The target is hydroxymyristoyl-ACP dehydratase from a Gammaproteobacteria bacterium.

Target sequence: MVNDSVNLRVAVSHPCFPGHFPGNPIVPGVVILDMVTENILARYPGCRISGFPKVKFLSPLSPDIEFLLTWEERPDGDIDFYCDTENLRLVQGRIRLDKTR

Starting binder sequence: SEDEIVRAVADELGELIRRLREVEEDAEFDRIAAEARKRAIQVDAEGAPPEDLHRILEVPDAAYAEIEEVVAERAEERRRRQ

Predicted complex (target, then binder):
């Protein structure tokens, strides 16, 4: 079982924020997932994401709020991941990896 | 099917937004708005293929935008009544 972590944040200047949402910028869920998969795949060269057996969003993420991505490899090879701010769980889920050639 | 899941989520959020537009009492509006926001943020996409995840998440994101628009319009209406 591999356990690893990385601190992340989305700067208020990020292009995901114009129009999302005037007066209340919220990081889109797909942006968070893209960051999660990019950071995890960096540790698994030669793999791709084949599925998300679990994904559950729990709290919104505001610009410039630092969050911790933590993940661990399951015995079956799937990856469990968690994103947390100091006070809240943002998203949790499970990624399935397949080897590319 | 993913189309059925997407449609069910869209229907639930759409109903909450319709209720927000119809409710006259401010306290009831605030309660429904809190419920609608929670439903739009707390998304469960169990078993989704990667290619479908964008479509599944687009509905709650769009609903959240509409909820905030309705809330802002209601806040302006409240100010005019004072």
């Amino acid at each position: 079982m591999v356990n690893d972590s990385v601190n992340l944040r989305v700067a208020v200047s990020h292009p995901c924020f114009p129009g999302h949402f005037p007066g209340n910028p919220i990081v889109p869920g797909v942006v968070i997932l893209d960051m999660v998969t990019e950071n995890i795949l960096a540790r698994y060269p030669g793999c791709r994401i084949s599925g998300f057996p679990k994904v559950k969003f729990l709290s919104p993420l505001s610009p410039d709020i630092e969050f911790l991505l933590t993940w661990e490899e399951r015995p079956d090879g799937d990856i469990d991941f968690y994103c947390d701010t100091e006070n809240l769980r943002l998203v949790q889920g499970r990624i399935r990896l397949d080897k590319t050639r | 099917s993913e189309d059925e899941i997407v449609r069910a989520v869209a229907d639930e959020l759409g109903e909450l937004i319709r209720r927000l537009r119809e409710v006259e009492e401010d306290a009831e509006f605030d309660r429904i708005a809190a419920e609608a926001r929670k439903r739009a943020i707390q998304v469960d996409a169990e078993g989704a293929p990667p290619e479908d995840l964008h479509r599944i998440l687009e509905v709650p994101d769009a609903a959240y935008a509409e909820i905030e628009e309705v809330v802002a319009e209601r806040a302006e209406e409240r100010r005019r009544r004072q």

All structures and effects described here come from computational prediction and may not reflect real binding.

The first candidate carries the binder edit L53K. Its binding is predicted to trail that of the parent, meaning the best design so far, here the starting sequence. L53, in the binder's third helix, rests against target L33 and F52, whereas the lysine variant cannot be placed reliably on the target. These hydrophobic neighbours probably offer a charged amine nothing in return for the water it must shed.

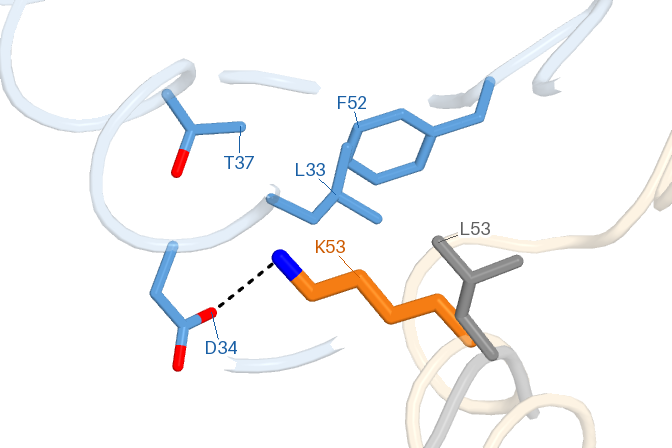
L53K beside target L33, D34, T37 and F52, with the old side chain gray, the new one orange and target residues blue. The close-ups each come from a single predicted structure, whose polar contacts are dashed; the text follows the consensus of the predictions, so the two can differ.

The Q42Y variant, modelled with the target, is seemingly a weaker binder. From a binder loop, Q42 lies against target L58 and hydrogen bonds to its backbone. Tyrosine leaves the binding mode uncertain, perhaps because its rigid ring cannot reproduce the bond made by the flexible glutamine.

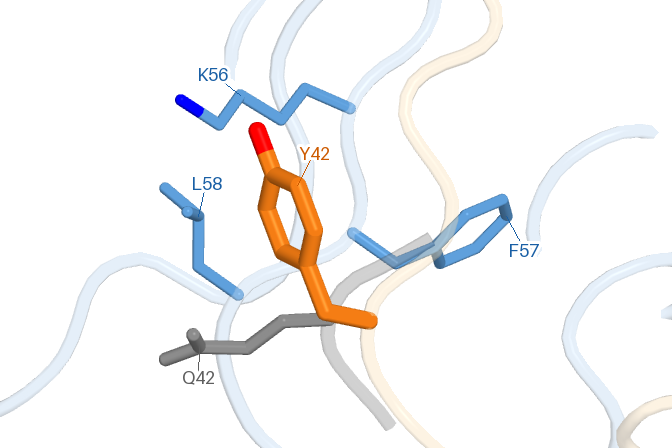
Q42Y, laid onto the parent's pose, near target K56, F57 and L58.

With I41L and H54R together, the predicted grip on the target neither tightens nor loosens. Leucine at 41, in the binder's second helix, keeps isoleucine's contact with target S59 and P60. Arginine at 54, in the third helix, touches target V30 as histidine did and adds a salt bridge to target D34. Exposed charge pairs often gain little over contact with water, though the two edits could also offset each other. The parent stays.

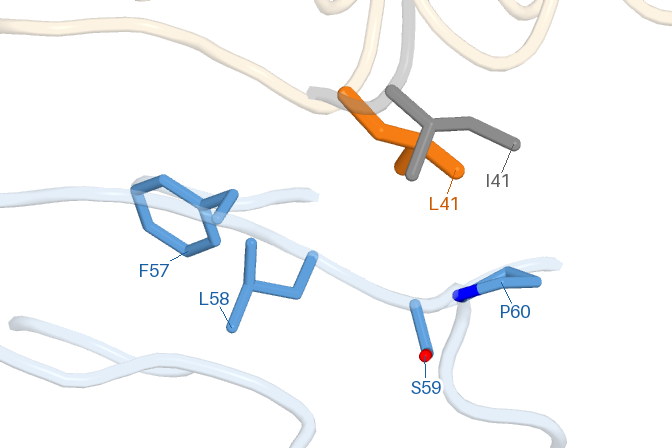
I41L beside target F57, L58, S59 and P60.

Binding by the I41Y, V43F candidate is predicted to fall short of the parent's. In the parent, I41 meets target S59 and P60, and V43, on the binder's strand, pairs backbone to backbone with target F57. The variant has no dependable docked structure. Either aromatic ring might crowd the place where the two backbones must approach closely.

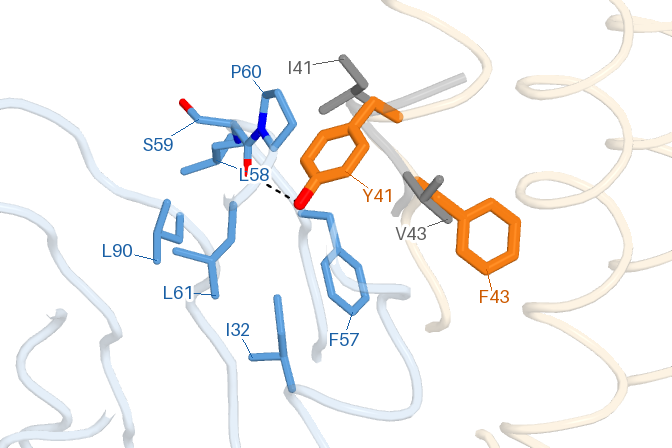
I41Y and V43F amid target residues including F57, L58, S59 and P60.

The candidate combining P50I and Y64F appears to bind more weakly in the model. Binder P50, early in the third helix, sits against target I49, S50, G51 and F52, while Y64, further along, leans on target I26. How the variant docks is unclear. Losing proline's compact, rigid ring could be responsible, as could losing tyrosine's hydroxyl.

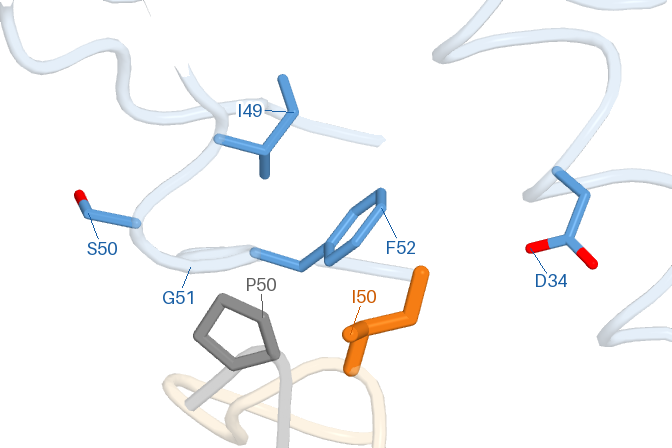
P50I near target D34, I49, S50, G51 and F52.

With L57M and E68K, the predicted grip loosens. Both lie in the binder's third helix, where L57 nestles against target V30 and F57, and E68 only grazes target N24. No convincing complex emerges. Methionine is hydrophobic but unbranched and may fit leucine's place poorly, although the charge reversal at 68 cannot be excluded as the cause.

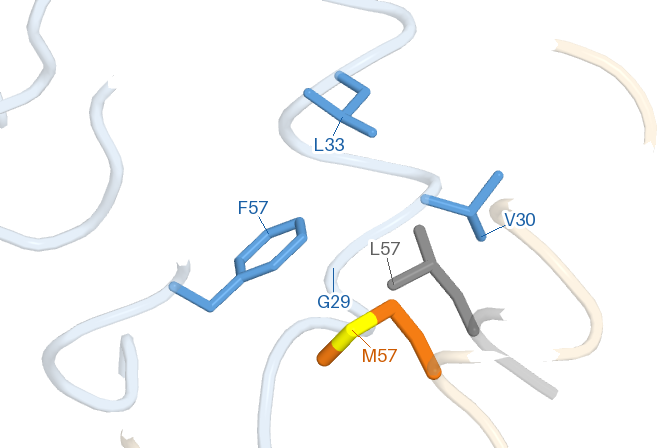
L57M beside target G29, V30, L33 and F57.

Binding by the V43I, D61N, Y64R candidate is expected to lag behind the parent's. Binder V43 pairs with target F57, D61 in the third helix brushes target F21, P28 and G29, and Y64 covers target I26. The variant's position is unresolved. It enlarges a strand residue, removes a negative charge and trades an aromatic face for a positive charge, and these effects cannot be separated.

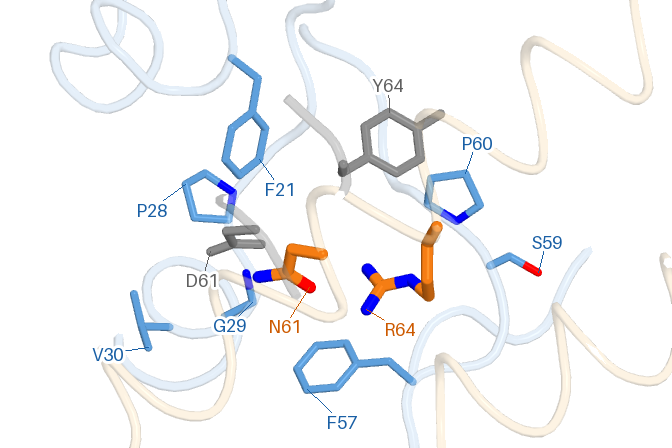
D61N and Y64R, with target residues including F21, P28, G29 and V30.

The G14A, A65P variant is seemingly a poorer binder when modelled. Binder G14, in the first helix, has no lasting contact with the target, while A65, in the third, touches target F21. The prediction settles on no clear arrangement. An added methyl at 14 might disturb the binder's own packing, and proline constrains the backbone at 65, but the contacts do not identify a cause.

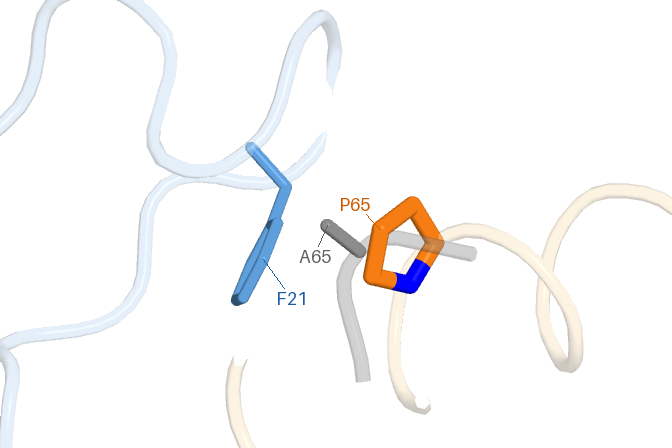
A65P beside target F21.

The computed grip of the I41M, A45R candidate slackens. In the parent, binder I41 rests on target S59 and P60, and A45 continues the strand pairing through backbone hydrogen bonding with target V55. The variant lacks a trustworthy placement. Both new side chains are long and flexible, and either may be hard to accommodate near the paired strands.

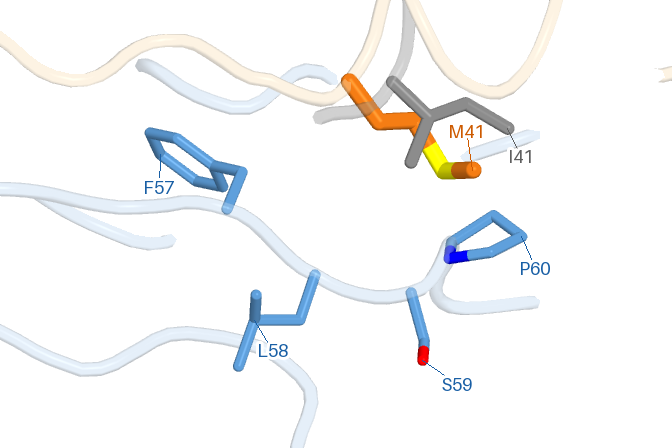
I41M near target F57, L58, S59 and P60.

Binding by the V43D, A65I candidate is predicted to be weaker than the parent's. The edits alter the strand residue paired with target F57 and the helix residue touching target F21, and the docking becomes ambiguous. Aspartate favors strands much less than valine does and brings charge near an aromatic ring. The bulkier isoleucine at 65 may also contribute.

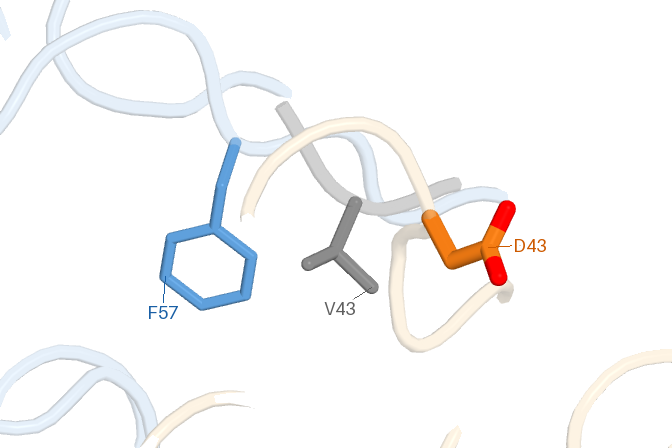
V43D, laid onto the parent's pose, beside target F57.

The D44E variant, modelled with the target, is seemingly a stronger binder. On the binder's strand, D44 makes only glancing contact with target V55, whereas E44 lies against target K56. The extra methylene probably supplies the reach to meet the lysine, and the opposite charges are compatible, although the modelled contact is packing rather than a salt bridge. This candidate becomes the parent.

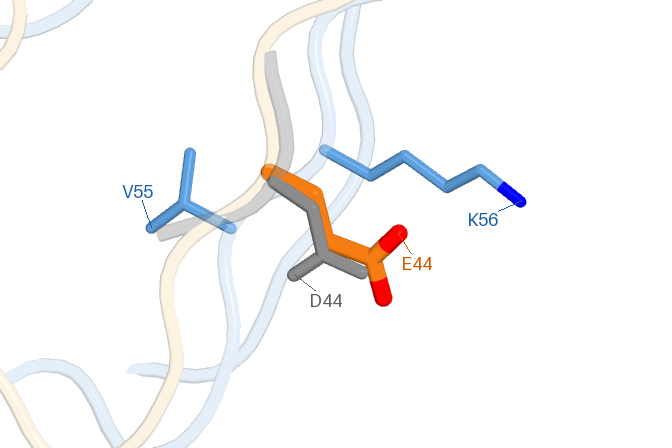
D44E beside target V55 and K56.

With I41V, H54R and Y64W added, the predicted grip tightens. Binder V41 preserves the contact with target S59 and P60. In the current parent, H54 touches target V30 and hydrogen bonds to target D34, and R54 exchanges these contacts for a salt bridge with D34. Binder Y64 lies against target F21 and I26, while W64 rests on I26 and hydrogen bonds to the backbone of target N24. Binder D61 also gains a hydrogen bond to the backbone of target V30.

Tryptophan plausibly suits this target loop by offering a broad face and a hydrogen bond donor together. No edit is isolated, however, and H54R has already appeared in a candidate with no predicted gain. All three are carried forward.

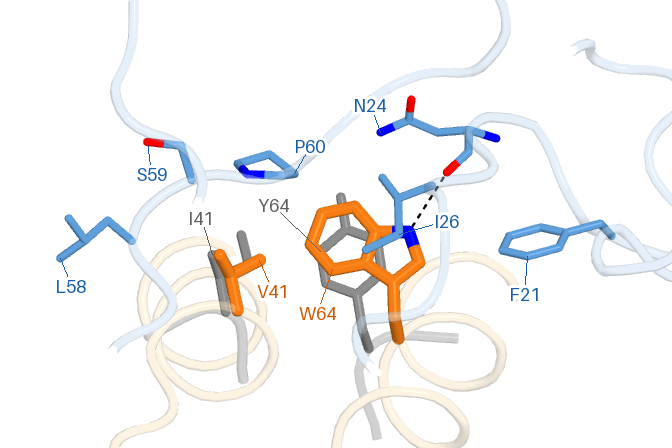
I41V and Y64W with target F21, N24, I26, L58, S59 and P60.

Binding by the V41A, P50L candidate is predicted to trail far behind the parent's. Binder A41 keeps target P60 but loses S59. Where P50 spanned target I49 through F52, L50 reaches only F52, and a new contact between binder A65 and target F21 does not compensate. Alanine may be too short, and leucine may lack the shape that lets proline lie close to the target's strand.

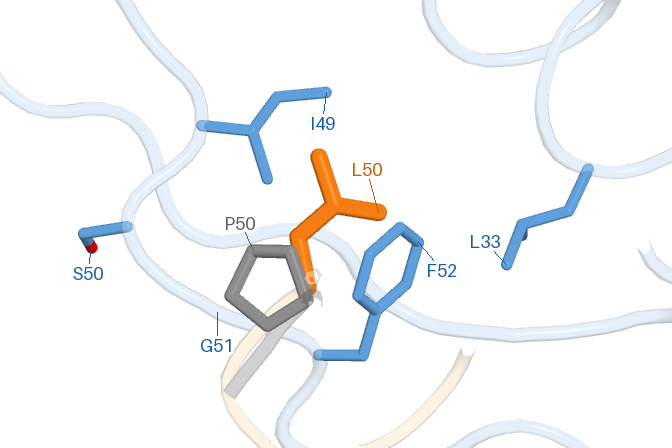
P50L near target L33, I49, S50, G51 and F52.

The E35A, A65P variant is seemingly a much stronger binder in the model. Position 35, in the binder's second helix, has no persistent target contact before or after. A65 has none in this parent either, but P65 sits against target F21, and binder E68 now meets target P22. Proline's ring can stack on an aromatic face, and it may also adjust the helix toward this loop.

A65P fared poorly alongside G14A in the starting design, so its value may depend on the surrounding sequence, or the accompanying edits may account for the difference. Both E35A and A65P join the parent.

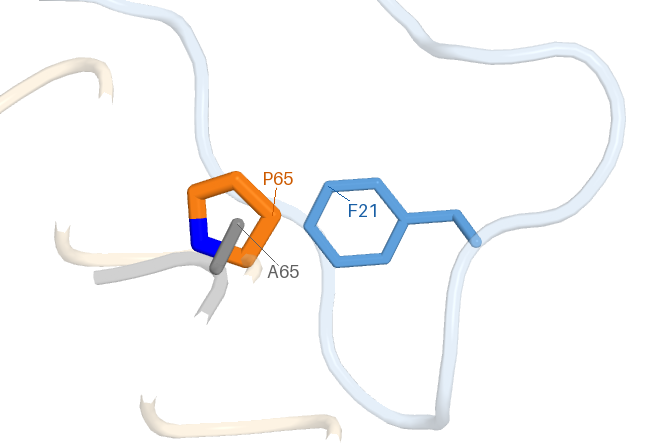
A65P next to target F21.

With A48W and L53K, the predicted grip loosens sharply. Binder A48 pairs with the backbone of target F52, and L53 now contacts target L33, F52 and V55. The variant finds no well-defined position. Lysine at 53 was unfavorable alone and could suffice to explain this, so the cost of tryptophan at 48 is unknown.

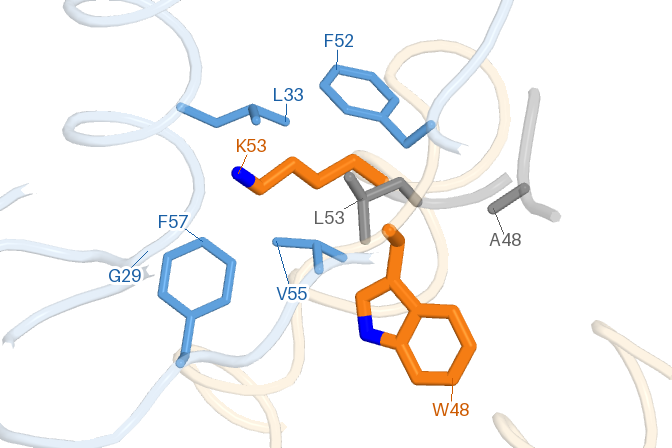
L53K and A48W, laid onto the parent's pose, with target G29, L33, F52, V55 and F57.

Binding by the V23A, V43F, A48P candidate is expected to fall far below the parent's. Binder V23 occupies a loop with no regular target contact, V43 both pairs with and leans on target F57, and A48 pairs with target F52. The modelled complex is unreliable. Proline has no backbone NH to donate and could interrupt the pairing, while phenylalanine at 43 again accompanies a loss.

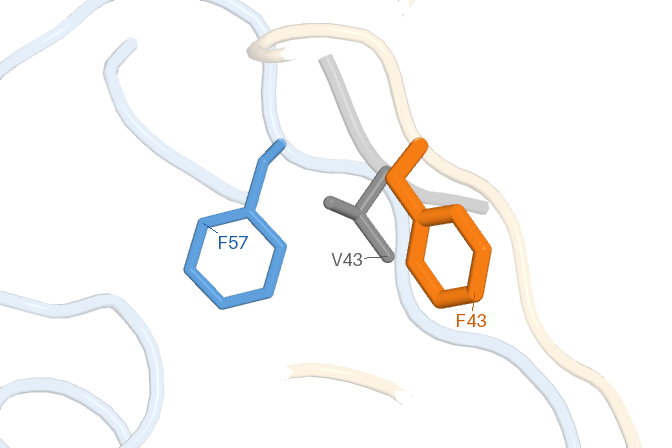
V43F beside target F57.

The L57Y variant, modelled with the target, is seemingly a far weaker binder. Binder L57 fits among target V30, L33 and F57. Tyrosine retains L33 and F57 but trades V30 for V55, and binder V43 loses its packing against target F57. The larger, hydroxyl-tipped ring probably overfills a space suited to leucine and disturbs its neighbours.

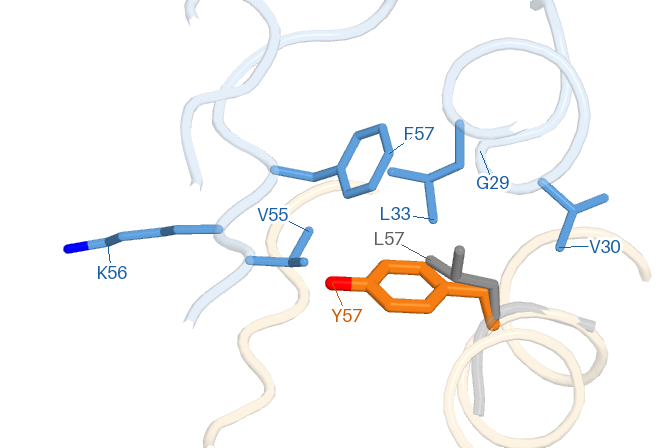
L57Y among target G29, V30, L33, V55, K56 and F57.

With V41H, W64Y and P65A, the computed grip weakens greatly. Binder H41 holds target P60 but loses S59. Y64 still covers target F21 and I26 and hydrogen bonds to N24, though tryptophan's bond was specifically to the backbone, and A65 still touches F21. Elsewhere, binder Q42 and D61 lose their hydrogen bonds to the backbones of target L58 and V30, and V43 loses its packing on target F57. These scattered losses suggest a shift in how the whole binder sits, which cannot be assigned to one edit.

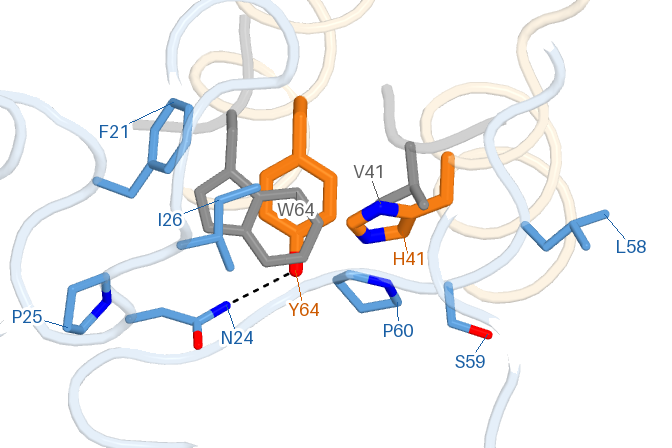
V41H and W64Y with target residues including F21, N24, I26, S59 and P60.

The best design overall is the candidate carrying E35A, I41V, D44E, H54R, Y64W and A65P. Its interface is modelled with confidence, and it is predicted to bind far better than the starting design.

Final binder sequence: SEDEIVRAVADELGELIRRLREVEEDAEFDRIAAAARKRAVQVEAEGAPPEDLRRILEVPDAAWPEIEEVVAERAEERRRRQ

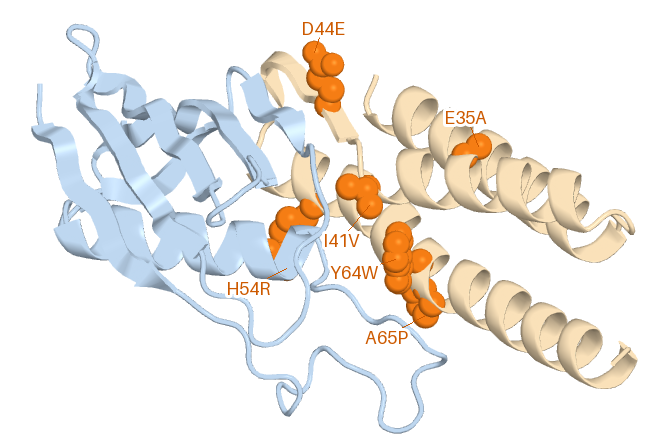
The final complex, with the target pale blue, the binder pale orange and side chains that differ from the start as orange spheres.

The predictions favor a binder whose strand pairs with the target's, through the backbones of binder V43, A45, G47 and A48 against target F57, V55, P53 and F52. Along this edge they favor valine at binder position 43, glutamine at 42 for the backbone of target L58, and glutamate at 44 to reach target K56. A branched aliphatic residue at 41 suits target S59 and P60.

In the binder's third helix, they favor proline at 50 against target I49 through F52, and leucines at 53 and 57 for the hydrophobic surface formed by target V30, L33, F52, V55 and F57. Binder R54 complements target D34, and D61 hydrogen bonds to the backbone of target G29 and V30. Binder W64, P65 and E68 cover the target loop from F21 to I26, although the support for these last five residues comes only from contacts and combined edits.

The clearest changes to avoid, each predicted to weaken binding on its own, are lysine at binder position 53 and tyrosine at 42 or 57. With less certainty, the predictions also discourage replacing V43 or P50, or putting bulky residues or proline at 45 or 48, where the backbones pair.